# Designing a minibinder for an Aureispira HPt domain-containing protein

The target is an HPt domain-containing protein from Aureispira.

Target sequence: MKLILDLTFIKSVCHDDQDFINEVLDTFLIEMPKDIAQMNQAVTDQDVVIIGRMAHKIKSTLQTLGLFELKELALQIEQLAKVVPPDLSILTLSKEFIKHMDGVYPNAKKLIC

Starting binder: DLEEMLEIIKEALETLNQLPPDAEFKDIKIDILDDLEDIVKEAMEKKRKGIPTSEKALKTQHKFLKYKLQHAKEMLEEWRREKNN

Modelled complex:
Amino acid sequence: MKLILDLTFIKSVCHDDQDFINEVLDTFLIEMPKDIAQMNQAVTDQDVVIIGRMAHKIKSTLQTLGLFELKELALQIEQLAKVVPPDLSILTLSKEFIKHMDGVYPNAKKLIC
Amino acid sequence: DLEEMLEIIKEALETLNQLPPDAEFKDIKIDILDDLEDIVKEAMEKKRKGIPTSEKALKTQHKFLKYKLQHAKEMLEEWRREKNN
């Protein structure tokens, strides 16, 4: 699982605005743990609807930051959340995803300059 | 704020309408459309309990979308120059 951010897209969009790039990274470091905690609580509650909404929200951020392998995993979780009746493998996949995310934050912090 | 959200949605739709169907615009179109979907879903969740994004984070998200719209306009201007040559 690749846990290193790829800032190619953000830099192509924001050019030399390093202060704003830092703002995006700071926002990620503050907000993503909160989103992951909500997803983790939904896994504990077996609330497939909330798992899917959190996966969708998190997926967008991961794509923006070039964390494409994690984004594909979040997409799989989102797709499983739409299956009727619920496939409980979503709980296992979501726990695995949440565990991987712990490794991302140090890598994001290193990019703030 | 609903007024600020409507303004950025309108600006995004106007920008998307200007972009040609050429393959080099496909990714930026999808990215802008994903941002619009996120904005709408976030607004819907404010009516329901329990997955709020902070006001600061929403402002960052909207500012980033404005950067993406400007980037798309720059791509369009470059495309037009190449087309004329």

All structures and binding changes here are computed predictions, not laboratory measurements.

1. Binder Lys63, Lys68 and Glu74 touch target Phe20, Phe9 and His15, respectively. Would Lys63Gln, Lys68Arg and Glu74Lys tighten or loosen the grip? Loosen it greatly, the prediction says. No reliable binding arrangement emerges, so contacts cannot show which replacement is responsible.

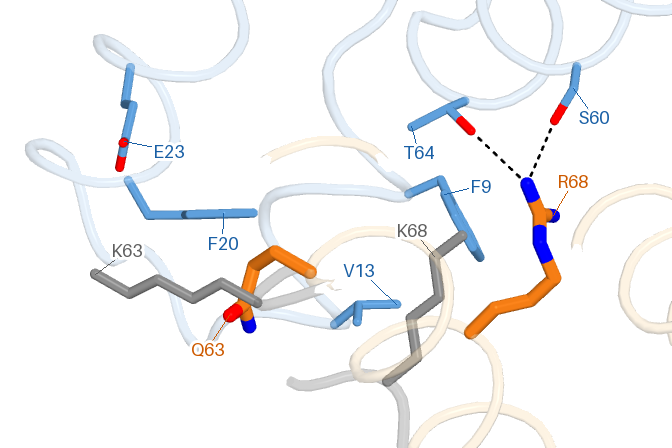
Lys68Arg and Lys63Gln, with old side chains gray, new ones orange, and target residues including Phe9, Phe20 and Glu23 blue. In every panel, a dashed line is a polar contact in that particular model; the text goes by what most predictions agree on, which may be fewer bonds.

2. Binder Asp38 hydrogen-bonds to target His56 and Ser60, while Lys63 rests on target Phe20. Is a variant with Asp38Leu and Lys63Val likely to gain or lose affinity? It is predicted to lose a great deal, and its placement becomes uncertain. Hydrocarbon side chains cannot form hydrogen bonds, which may contribute.

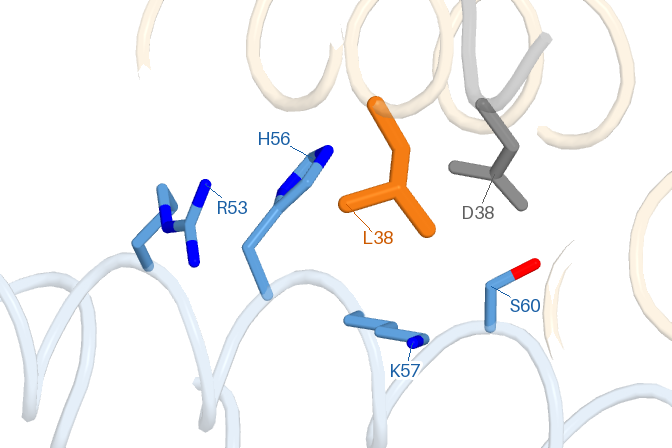
Asp38Leu beside target Arg53, His56, Lys57 and Ser60.

3. Binder Asp31 lies against target Phe9, and Lys41 grazes target His56. Do Asp31Met and Lys41Pro make a stronger partner than the running best? No, a weaker one is predicted. Met31 touches target Phe9 and Gln63, while Pro41 has no lasting contact and may disturb the binder's second helix.

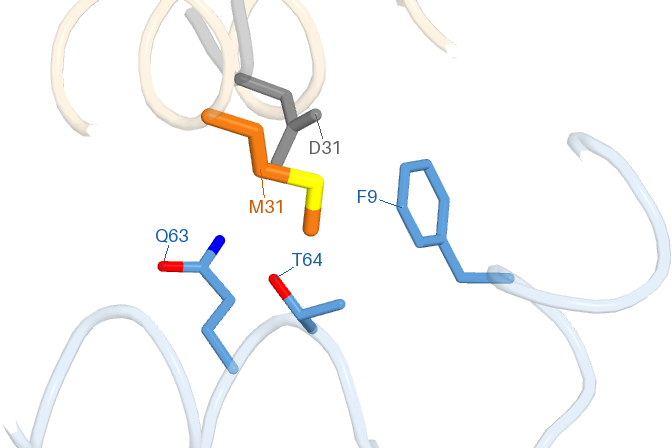
Asp31Met with target Phe9, Gln63 and Thr64.

4. Binder Ala57 meets target Glu31, and Lys63 meets target Phe20. Would Ala57Tyr and Lys63Tyr tighten or loosen the grip? Loosen it sharply, as modelled. Without a dependable complex the cause is unclear, though this is another poor result that removes the positive charge at binder position 63.

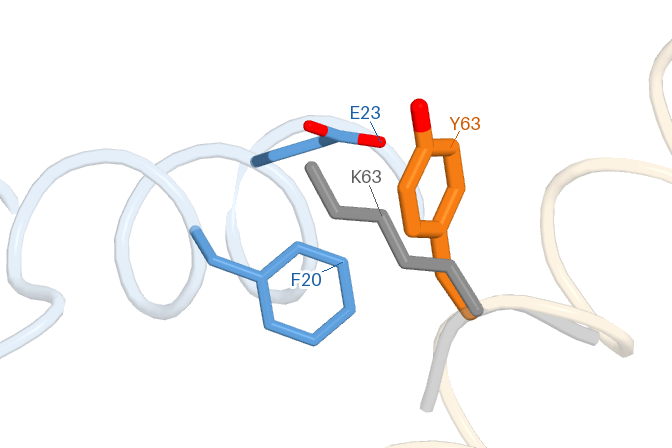
Lys63Tyr, laid onto the earlier design's pose, near target Phe20 and Glu23.

5. Binder Arg48 sits near target Arg53, another positive charge. Is Arg48Val likely to gain or lose affinity? Likely neither; predicted affinity holds, and the replacement is not kept. Val48 makes no persistent contact, suggesting that the repulsion costs little.

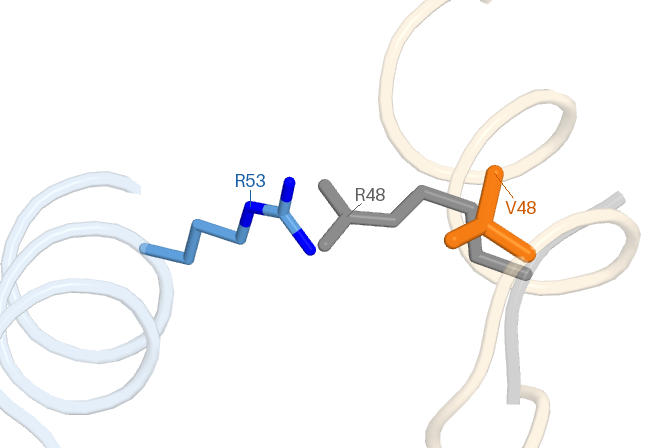
Arg48Val with target Arg53.

6. Binder His71 touches target Ser12 and Val13 and hydrogen-bonds to the Ser12 backbone. Does His71Met make a stronger partner? No, the model expects a weaker one. Met71 retains only Val13, and other third-helix contacts with target Cys14, Asp17 and Phe20 thin out. This spot may prefer a polar side chain.

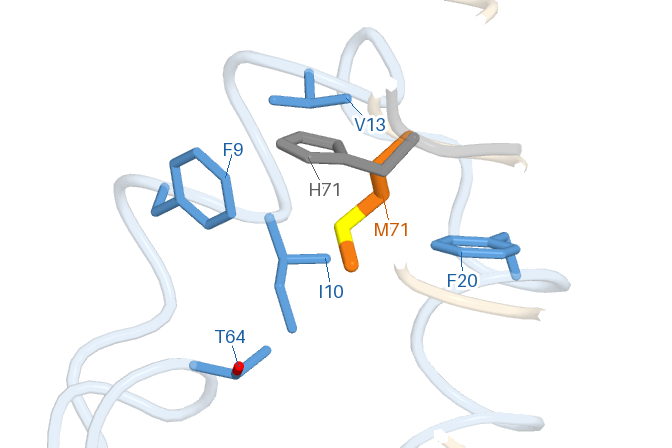
His71Met, with the old binder laid onto the new pose, near target Phe9, Val13 and Phe20.

7. Binder Arg48 neighbors target Arg53, while Tyr67 lies against target Cys14, Asp17 and Phe20, hydrogen-bonding to Asp17. Would Arg48Lys and Tyr67His tighten or loosen the grip? Loosen it, by prediction. Lys48 has no steady partner, and His67 loses Asp17. Since position 48 tolerates valine, the shorter reach of histidine is the likelier cause.

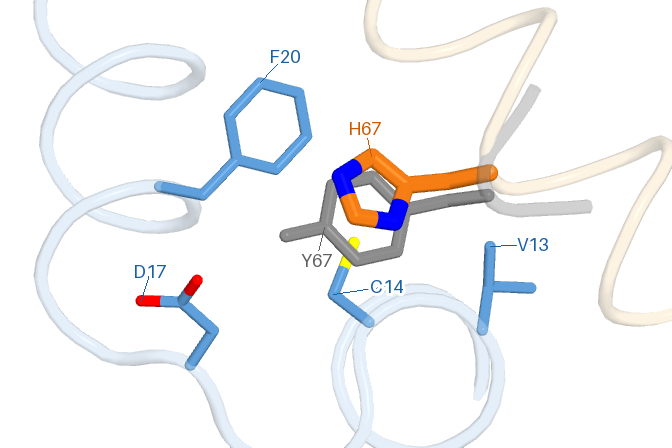
Tyr67His among target Val13, Cys14, Asp17 and Phe20.

8. Binder Ser54 hydrogen-bonds from a loop to target Glu31, which binder Ala57 also touches. Are Ser54His and Ala57Tyr likely to raise or lower affinity? They are expected to lower it. His54 touches Glu31 without the hydrogen bond, and Tyr57 adds target Thr27. The extra bulk may not repay the lost bond and the reduced packing elsewhere.

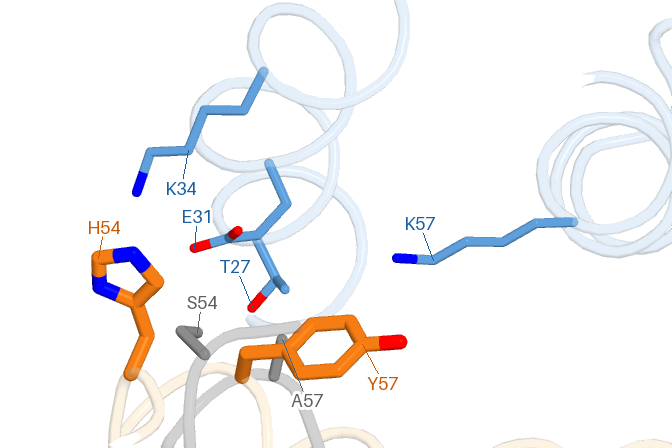
Ala57Tyr and Ser54His near target Thr27, Glu31, Lys34 and Lys57.

9. Binder Asp31, Ala57 and Glu74 contact target Phe9, Glu31 and His15, respectively. Do Asp31Val, Ala57Asn and Glu74His make a stronger partner? No, a weaker one as computed, so the starting design remains the running best. Val31 and Asn57 keep their partners, but His74 loses the hydrogen bond to His15, a plausible contributor.

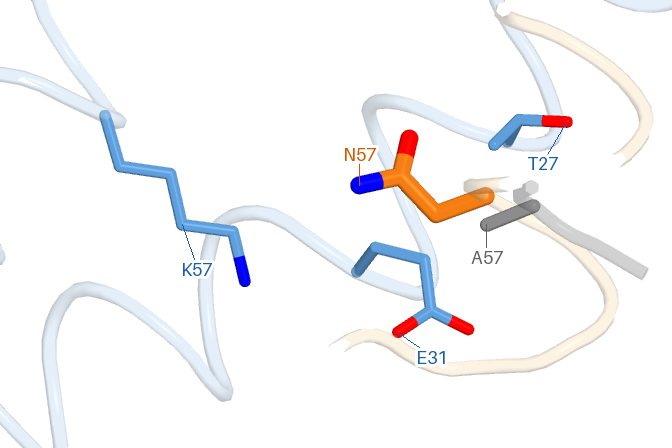
Ala57Asn with target Thr27, Glu31 and Lys57.

10. Binder Ile28 has no stable contact, while His71 engages target Ser12 and Val13. Would Ile28Thr and His71Asn tighten or loosen the grip? Tighten it, the model predicts, and both enter the running best. Thr28 meets target Phe9 and Gln63, Asn71 keeps Val13, and binder Lys56 gains target Asp26, Thr27 and Ile30. These additions may outweigh the lost contacts, though neither replacement can be credited alone.

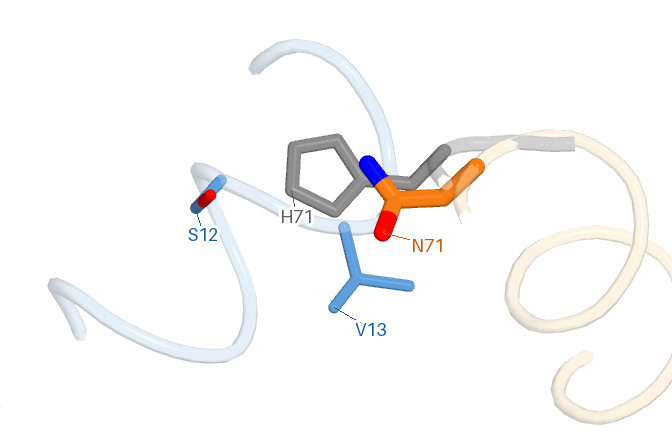
His71Asn beside target Ser12 and Val13.

11. Binder Asp31 now brushes target Gln63, and Glu74 hydrogen-bonds to target His15. Is a variant with Asp31Glu and Glu74Gln likely to gain or lose affinity? A large loss is predicted. The binder shifts, neither new residue holds a contact, and binder Asp38 loses its bond to target His56. An acid facing His15 may help position the binder.

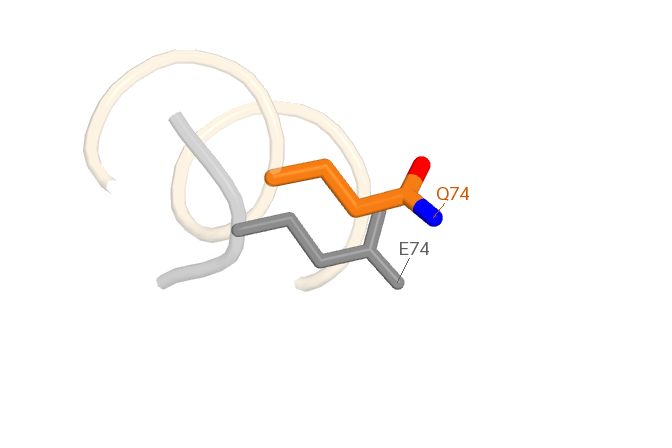
Glu74Gln, with the old binder laid onto the new pose and no target residue close enough to draw.

12. Binder Asp34 lacks a steady partner, Lys56 pairs with target Asp26 and touches Thr27 and Ile30, and binder Ala57 meets target Glu31. Do Asp34Asn, Lys56Arg and Ala57Glu make a stronger partner? Yes, a stronger one is predicted, and all three carry forward. Asn34 stays unengaged, and Arg56 keeps Thr27 and Ile30. Glu57 forms a salt bridge with target Lys57, perhaps outweighing repulsion from target Glu31 and Asp35.

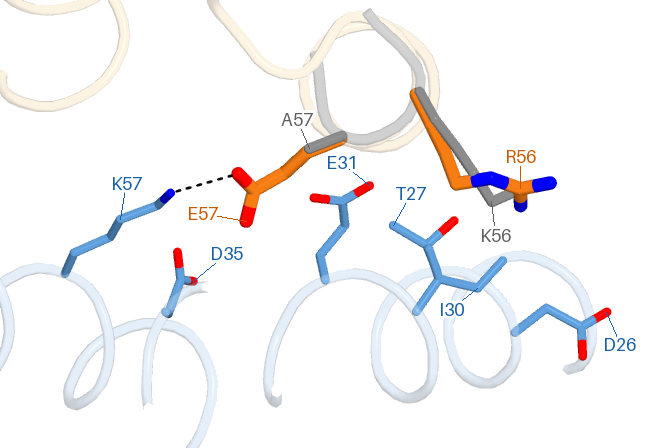
Lys56Arg and Ala57Glu among target Asp26, Thr27, Ile30, Glu31, Asp35 and Lys57.

13. Binder Phe25, in a loop, covers target Thr8, Phe9 and Ser12, while binder Glu57 pairs with target Lys57. Would Phe25Leu and Glu57Lys tighten or loosen the grip? Loosen it, as modelled. Leu25 only skims Phe9 and Ser12, and the new lysine pairs with target Asp35. Either the lost aromatic surface or the exchanged salt bridge could be responsible.

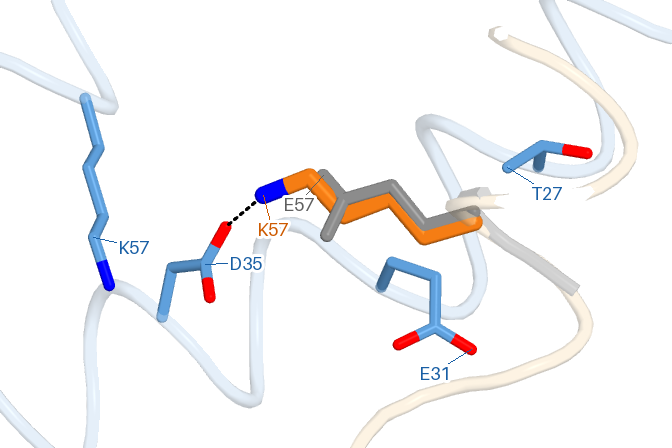
Glu57Lys near target Thr27, Glu31, Asp35 and Lys57.

14. Binder Asp38 hydrogen-bonds to target His56, while Asn71 touches target Val13 and now bonds to the Ser12 backbone. Are Asp38Ser and Asn71Leu likely to raise or lower affinity? They are predicted to lower it greatly. Ser38 has no lasting contact, and Leu71 keeps only Val13. Both lost bonds may matter, echoing steps 2 and 6.

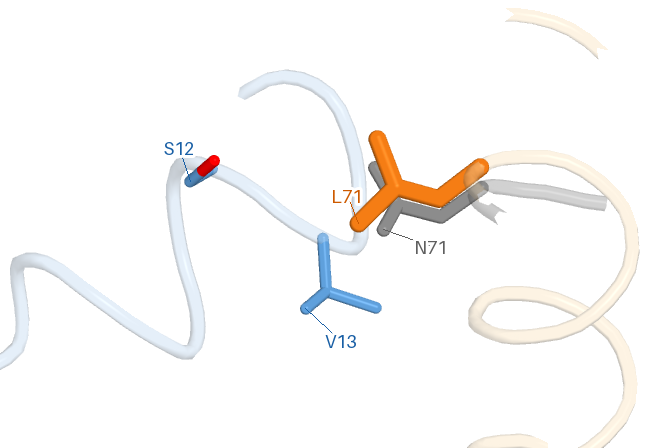
Asn71Leu beside target Ser12 and Val13.

15. Binder Ile32, in the second helix, presses against target Phe9, Gln63 and Thr64. Does Ile32Ser make a stronger partner? Yes, by prediction, and it joins the running best. Ser32 merely grazes Phe9, so the contacts do not explain the gain. A small polar residue may fit more comfortably beside Gln63 and Thr64.

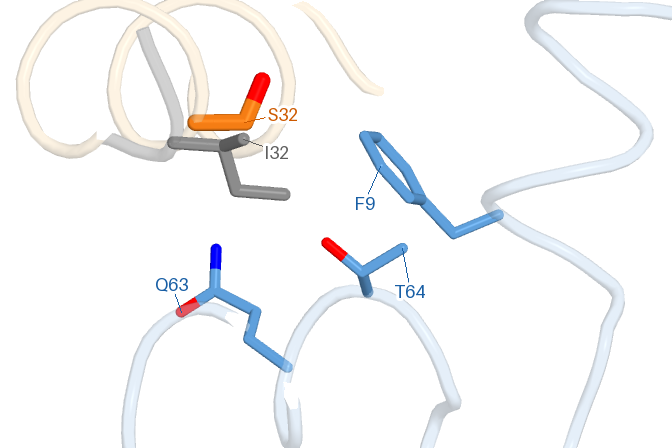
Ile32Ser with target Phe9, Gln63 and Thr64.

16. Binder Asp31 brushes target Gln63, and Lys68 rests on target Val13. Would Asp31Glu and Lys68Ile tighten or loosen the grip? Tighten it, as computed, and both are kept. Ile68 hardly reaches Val13, but the longer Glu31 lies against Gln63 and forms a salt bridge with target Lys71. Binder Ser32 and Thr28 gain hydrogen bonds to Gln63, and binder Glu24 bonds to target Ser12 as Asn71 lets go. This polar network may explain the gain, and the result casts suspicion on Glu74Gln in step 11, although the surrounding sequence differs.

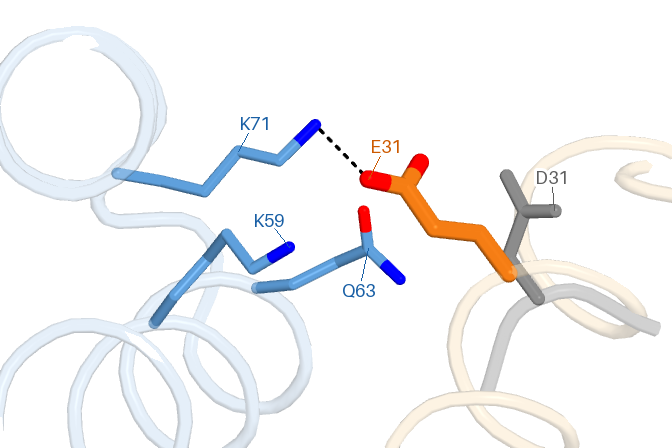
Asp31Glu near target Lys59, Gln63 and Lys71.

17. Binder Glu31 engages target Gln63 and Lys71, while binder Lys63 touches target Phe20 and pairs with Glu23. Is a variant with Glu31Asp and Lys63Arg likely to gain or lose affinity? Likely neither; predicted affinity holds, and the running best stays. Asp31 loses Lys71, while Arg63 adds a salt bridge to target Asp17. The effects may cancel, or both may be small.

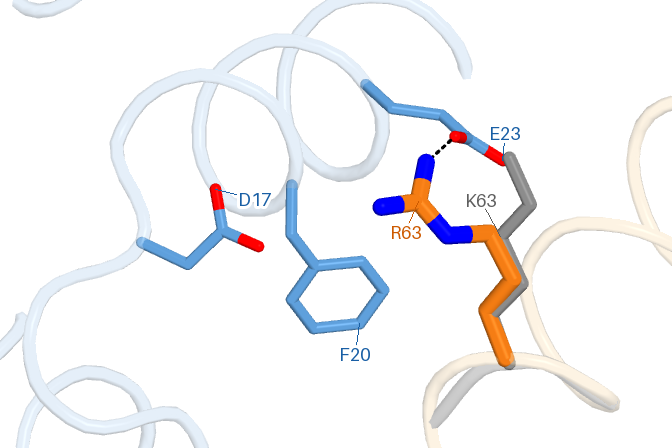
Lys63Arg with target Asp17, Phe20 and Glu23.

The overall best is the design from step 16, predicted to bind far better than the start. It carries Ile28Thr, Asp31Glu, Ile32Ser, Asp34Asn, Lys56Arg, Ala57Glu, Lys68Ile and His71Asn.

Final binder: DLEEMLEIIKEALETLNQLPPDAEFKDTKIESLNDLEDIVKEAMEKKRKGIPTSERELKTQHKFLKYILQNAKEMLEEWRREKNN

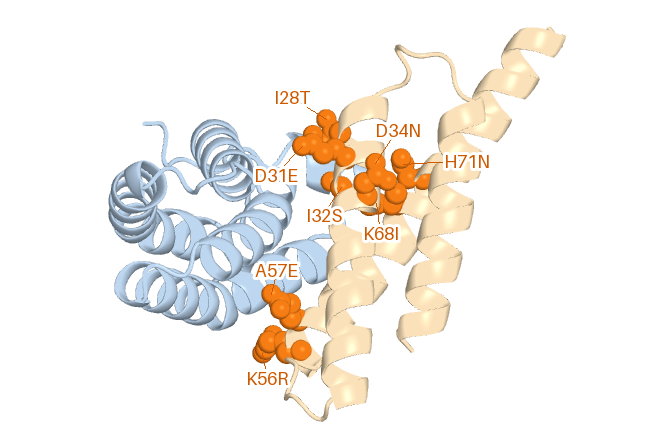
The final complex, with the target pale blue, the binder pale orange, and side chains that differ from the start as orange spheres.

The predictions favor aromatic binder residues over the target's Phe9, Val13 and Phe20 patch: Phe25, Phe64 (never varied) and Tyr67, which also hydrogen-bonds to target Asp17. Near target Gln63 they favor small polar residues at binder positions 28 and 32, though only Ser32 is tested alone.

Around this core, they favor binder acids at 31, 38, 57 and 74, facing target Lys71, His56, Lys57 and His15, respectively. They also favor a positive residue at binder position 63 facing target Glu23, a hydrogen-bonding serine at 54, a long basic side chain at 56 and a polar one at 71.

The changes to avoid are removing the charge at binder positions 38, 63 or 74, placing a hydrophobic residue at 71 or tyrosine at 57, shrinking the aromatics at 25 or 67, and putting proline in the second helix. Most of these warnings rest on replacements made together, so their individual costs remain uncertain.